# A helical minibinder against a rhodanese domain

Our target was a rhodanese domain-containing protein from a Marinimicrobia bacterium. The site lay mainly on two helical stretches, where leucines and valines sit among polar and charged side chains.

The target sequence: MKSIDVLELKKIMDEKQKYTLLDVREQNEVNHASINPHTHIPLGDIVNRSVELTKKQPIIVMCHTGVRSAQACEVLTKLDFDVYNLDGGIDMWSKSVDPTVPIY

The starting binder, 91 residues long: SKEKIRKFLRNQITNILQILKKKAKSKKEFKERAEEDFEKIKLAYEVLLEFAEDQGEIDEKDIEEYMKMFEEVWGEVVEEVAEEFDEEDDQ

A model of the two together, with the target as the first chain:
Amino acid sequence: MKSIDVLELKKIMDEKQKYTLLDVREQNEVNHASINPHTHIPLGDIVNRSVELTKKQPIIVMCHTGVRSAQACEVLTKLDFDVYNLDGGIDMWSKSVDPTVPIY
Amino acid sequence: SKEKIRKFLRNQITNILQILKKKAKSKKEFKERAEEDFEKIKLAYEVLLEFAEDQGEIDEKDIEEYMKMFEEVWGEVVEEVAEEFDEEDDQ
């Protein structure tokens, strides 16, 4: 399974590289804190709604700490998407990149 | 119940196959795309079910039943959507 850390994501964003940031958390979690811009598909909907995702660029999958997003990466790999797990999720992003993002 | 699960699965498979229909130019192309995608989508759903089993939400027998039902419903919906090409051709 491929992964990147939060500093690599920050660099991708700063360099304006093409990517999809996919948040697989539940809606109430997204309402409390998010990394933007993002696409939101809860993990349980990932197969049914995978047709909404483009295969033309890498997808960086994130959740709270990296566990649910790793599961999503396994599913999306079966569907031939180019996916990377965000190590440490939004928790690590808040702690290392953007302290204005709430911890929970 | 099995009937509720089958109806739910049918709705999801129908949505997927209608999107494949929009991408296909003919009944033959549609069926080829559906056959190519079947194994990938089946494996993706199986991975999700295995996570649910690990969490204690379902057991191995449930996975077997769900995957058998998936195959049956997939085949049924493929034929139903394929027939829509004939209706558009007015015979």

Every structure and every change in binding here came from computation, not from experiment. At each step, a script made one or two swaps in the best design so far, the incumbent, and the variant was compared with it.

## Where helices 1 and 2 meet the target

We began with Lys40→Trp in the binder's helix 2, and computed binding went down. The lysine had formed a salt bridge with target Asp80, despite lying near the like charge of target Lys55. With tryptophan, the complex could not be placed reliably. A bulky, neutral ring cannot make that bridge, which may explain the loss.

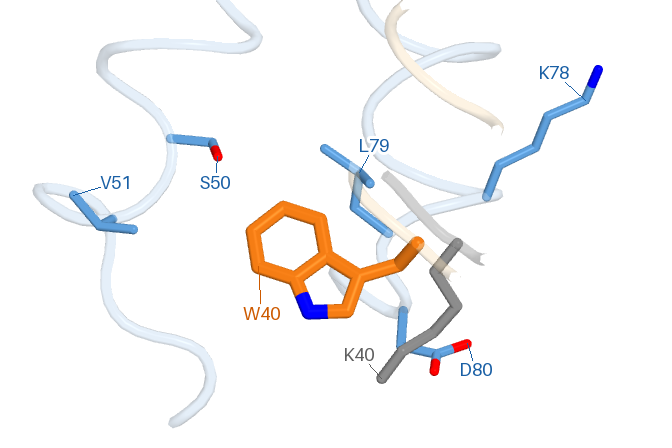
Lys40→Trp near target Leu79 and Asp80, with the old side chain in gray, the new one in orange and target residues in blue. The close-ups each come from a single predicted structure, whose polar contacts are dashed; the discussion ignores those that don't recur across predictions.

Lys23→Arg/Leu48→Met came out ahead in the prediction and became the incumbent. In helix 1, where lysine had made no lasting contact, arginine hydrogen-bonded to the backbone of target Val51. In helix 2, the flexible methionine kept leucine's contact with target Val75 and traded target Val47 for target Leu43. Binder Tyr45 also eased away from target Val47. Either swap could have supplied the gain.

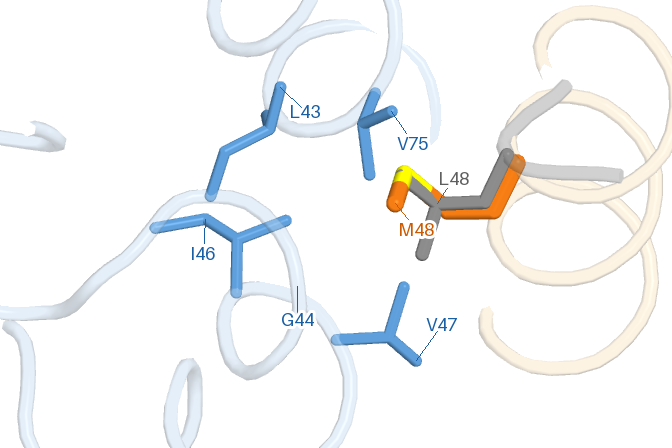
Leu48→Met with target Leu43, Val47 and Val75.

## Helix 1 and the target's Asn48

With Ile16→Asn, the modelled interaction got weaker. The binder's isoleucine had rested against target Asn48, and the variant had no dependable docking. Asparagine is polar and favors helices less, so it may have disturbed either that contact or helix 1 itself.

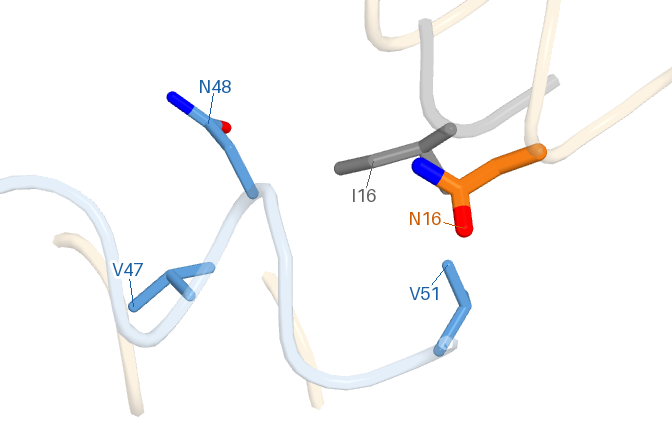
Ile16→Asn with target Val47, Asn48 and Val51.

Asn15→Ile/Phe51→Ile left computed binding about where it was. At binder position 15, isoleucine only grazed target Asn48, as asparagine had. In helix 2, Ile51 kept the ring's contact with target Gln71 but not with Glu74. Binder Arg23 lost its hydrogen bond as well, and we kept the incumbent.

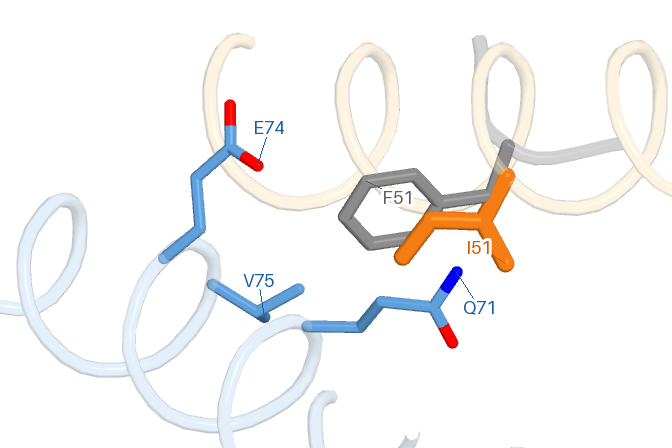
Phe51→Ile with target Gln71, Glu74 and Val75.

Next came Asn15→Tyr, and computed binding went up sharply. Where asparagine had just brushed target Asn48, tyrosine lay against target Asn48, Arg49 and Val51 and hydrogen-bonded to Glu52. A broad ring with a polar tip probably suited this mixed surface, offering reach that asparagine and isoleucine lacked. We carried Tyr15 forward.

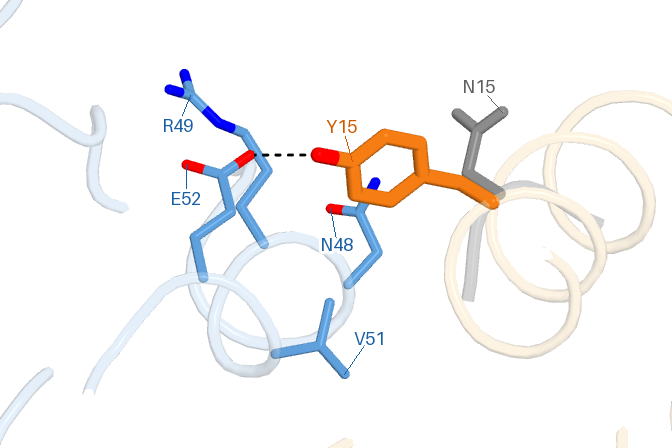
Asn15→Tyr with target Asn48, Arg49, Val51 and Glu52.

## Along helix 2 and around the binder

Lys31→Arg, early in the binder's helix 2, made no real difference to the prediction. Both side chains were positive, and neither engaged the target.

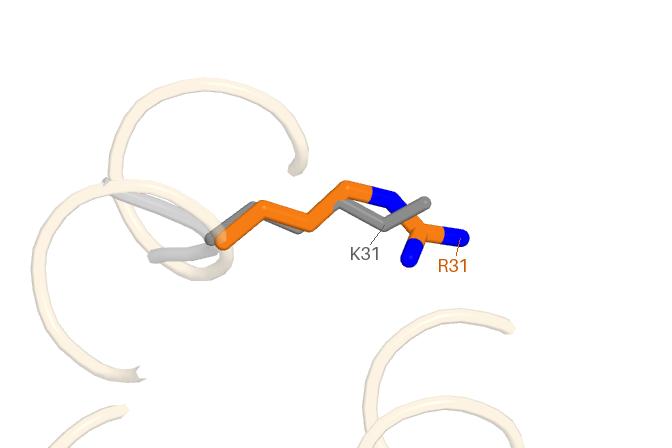
Lys31→Arg, with no target residue near enough to draw.

Val47→Phe, farther along that helix, came out far behind in the prediction. The binder's valine had nestled against target Glu74, Val75 and Lys78. Phenylalanine met the same residues, while binder Phe51 lost touch with target Glu74. The ring thus found no new partner, and it probably crowded a space that suited something compact.

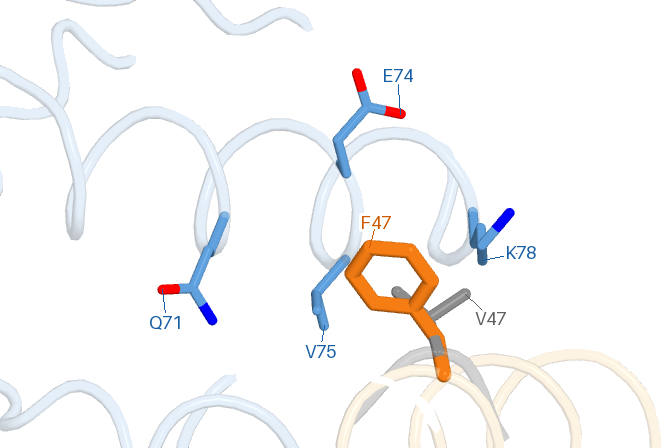
Binder Val47→Phe with target Gln71, Glu74, Val75 and Lys78.

The modelled interaction got much weaker with Lys40→Arg/Ala44→Ser. Before these helix 2 swaps, Lys40 had paired with target Asp80, and Ala44 had sat against target Val47 and Leu79. Afterward, no trustworthy arrangement emerged. Arginine kept the charge but changed its shape, while serine may have put a hydroxyl into a greasy spot. We could not separate their effects.

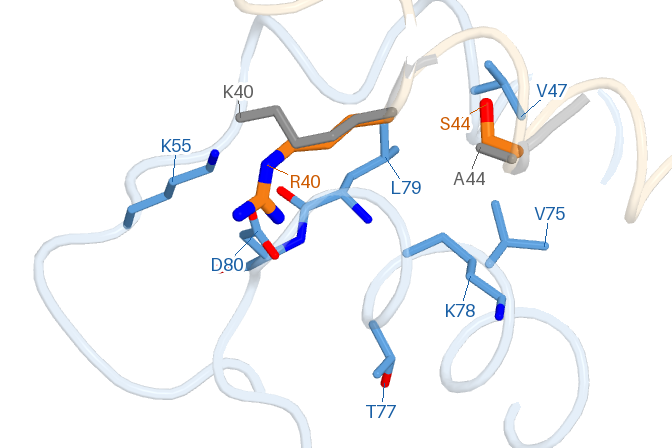
Lys40→Arg/Ala44→Ser laid onto the earlier design's pose, with target Val47, Lys55, Leu79 and Asp80.

Ile41→Val, also in helix 2, came out level in the prediction. Isoleucine had leaned on target Leu79, whereas the shorter valine only skimmed target Val47 and Leu79. The isoleucine's contact had apparently contributed little.

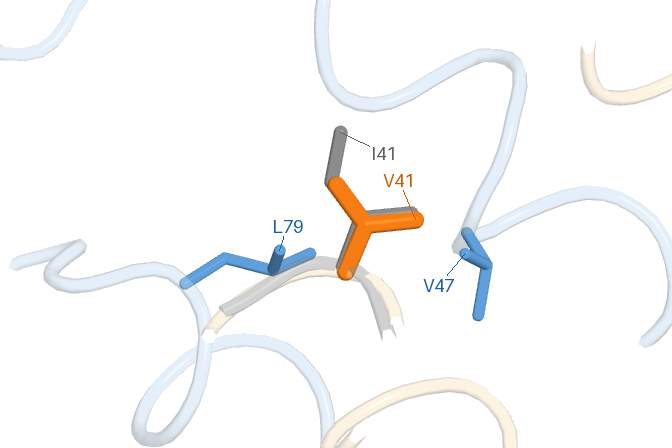
Ile41→Val with target Val47 and Leu79.

Computed binding also held steady with Ile5→Val. This position, near the start of the binder's helix 1, stayed clear of the target with either side chain.

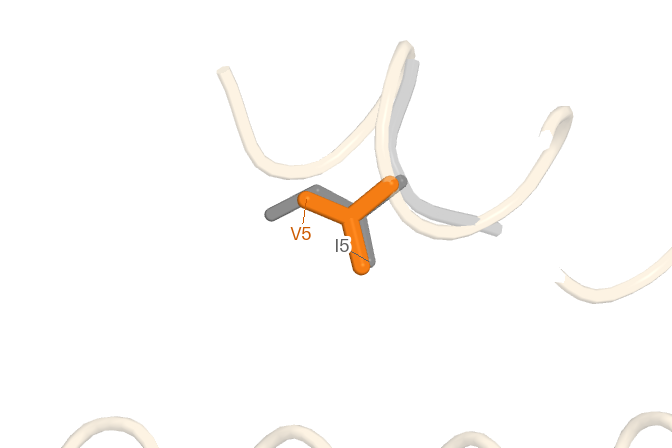
Ile5→Val, with no target residue close enough to show.

With Ile41→Phe, the modelled interaction got stronger. The ring kept isoleucine's contact with target Leu79 and extended to target Val47 and Val51, while binder Lys40 settled against target Asp80. Phenylalanine seemed to cover a hydrophobic patch that isoleucine and valine had been too short to span. This variant became the incumbent.

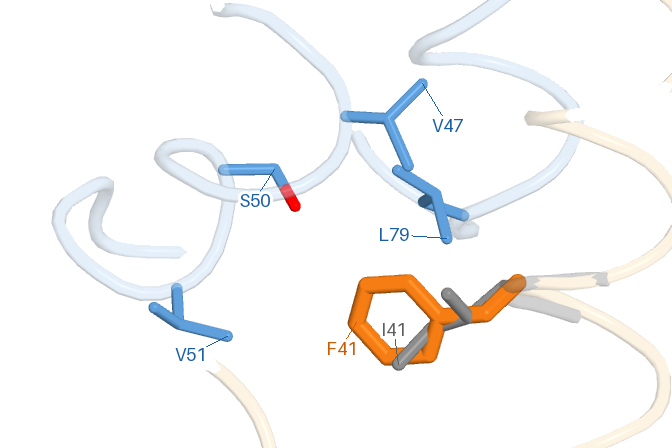
Ile41→Phe with target Val47, Ser50, Val51 and Leu79.

## The target's Gln71 to Lys78 stretch and the binder's periphery

Phe51→Ile, this time alone, left computed binding essentially unchanged. The smaller helix 2 side chain again held target Gln71 and let go of Glu74, and binder Glu50 now lay near that same negative glutamate. An aromatic ring seemed dispensable here, but with no gain the incumbent stayed.

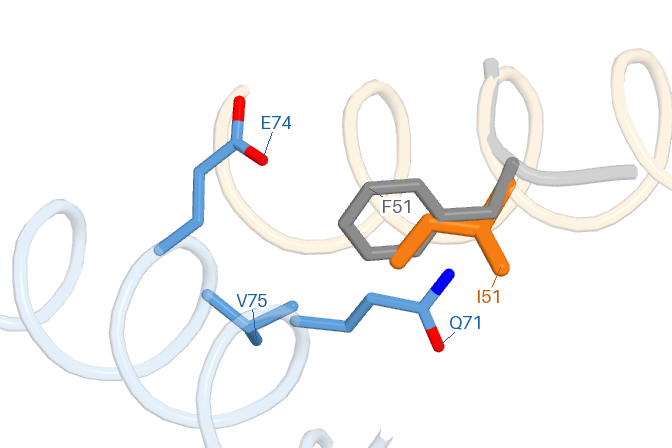
Phe51→Ile beside target Gln71, Glu74 and Val75.

Leu43→Ala/Tyr45→Trp, both in the binder's helix 2, drew even in the prediction. Alanine still touched target Lys78, as leucine had. Tyrosine's faint contact with target Val47 disappeared with tryptophan, and binder Met48 lost its contact with target Leu43. The contacts did not explain why these losses cost so little.

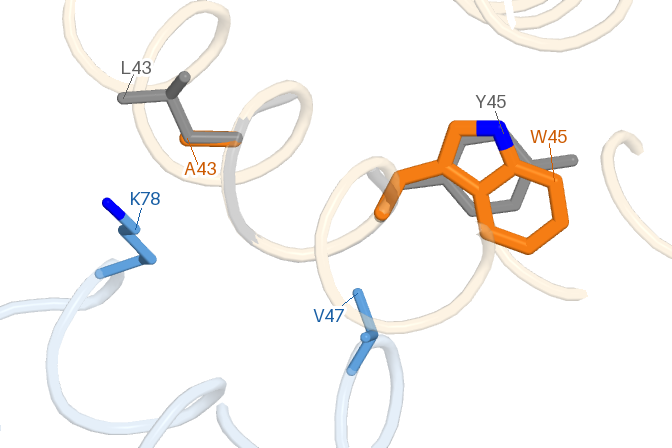
Binder Leu43→Ala/Tyr45→Trp with target Val47 and Lys78.

For Phe51→Ile/Tyr66→Phe, computed binding again hardly moved. Binder Ile51 retained only target Gln71, and binder Glu50 once more approached target Glu74. Position 66, in helix 3, had no steady hold on the target with or without its hydroxyl.

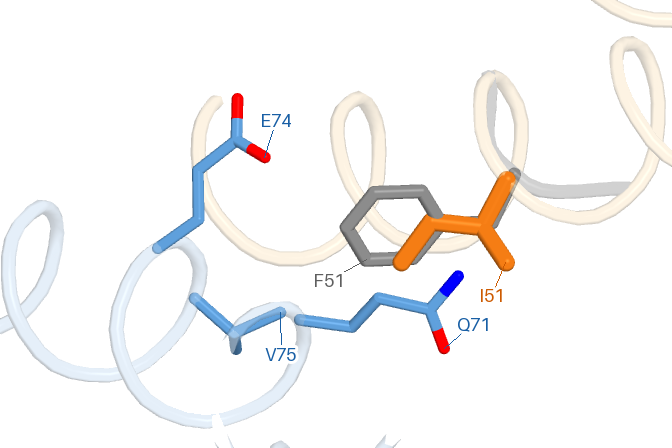
Phe51→Ile shown against target Gln71, Glu74 and Val75.

Ile16→Val/Val47→Tyr came out behind in the prediction. In helix 1, Val16 kept target Asn48 and added target Val51. In helix 2, Tyr47 met target Glu74, Val75 and Lys78, just as valine had, but its neighbors lost ground. Binder Leu43 parted from target Lys78, binder Met48 from target Leu43, and binder Phe51 from target Glu74. This echoed the phenylalanine at binder position 47 and suggested crowding again, though the swap at 16 may have contributed.

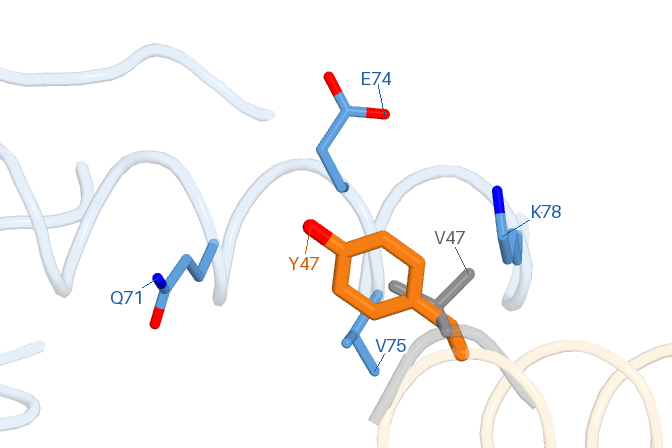
Binder Val47→Tyr with target Gln71, Glu74, Val75 and Lys78.

Ser26→Thr had no appreciable effect on the modelled interaction. It added a methyl group in a binder loop that made no lasting contact with the target before or after.

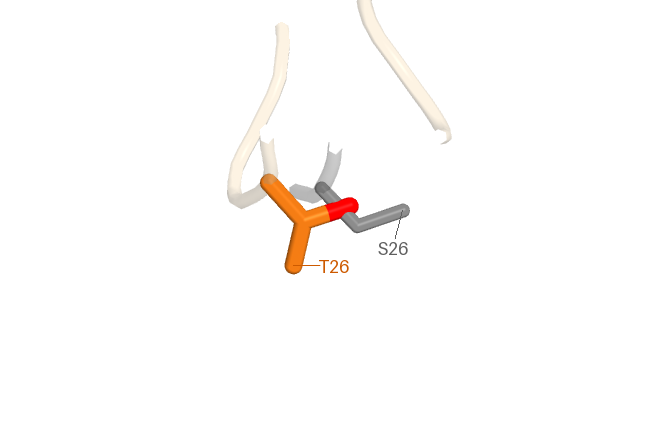
Ser26→Thr, with no target residue within drawing range.

## The whole interface

The best design carried Asn15→Tyr, Lys23→Arg, Ile41→Phe and Leu48→Met. It came out far ahead of the start in the prediction, and its interface was modelled with confidence.

Its sequence: SKEKIRKFLRNQITYILQILKKRAKSKKEFKERAEEDFEKFKLAYEVMLEFAEDQGEIDEKDIEEYMKMFEEVWGEVVEEVAEEFDEEDDQ

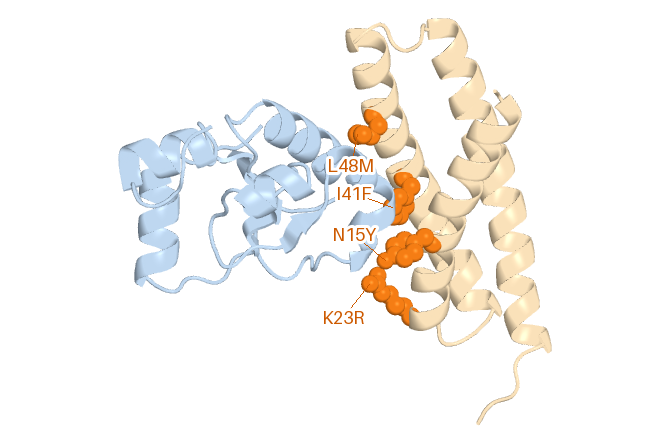
The final complex, with the target in pale blue, the binder in pale orange and side chains that differ from the start as orange spheres.

So what did this target want? On the binder's helix 1, the predictions favored tyrosine at 15, lying across target Asn48, Arg49 and Val51 and hydrogen-bonding to Glu52. They preferred isoleucine to asparagine at 16. Binder Gln12 and Ile19 completed that face but were never varied.

On helix 2, they favored a large hydrophobic ring at 41, over target Val47, Val51 and Leu79, and a compact valine at 47, against target Glu74, Val75 and Lys78. Lysine at 40, paired with target Asp80, and a small, nonpolar alanine at 44 looked worth keeping, though alanine was never changed alone. Binder Arg23 and Met48 were favored as a pair, and position 51 accepted phenylalanine or isoleucine.

The predictions argued against rings at binder position 47, tryptophan at 40, asparagine at 16, and arginine at 40 combined with serine at 44. Conservative swaps away from the interface brought no predicted benefit.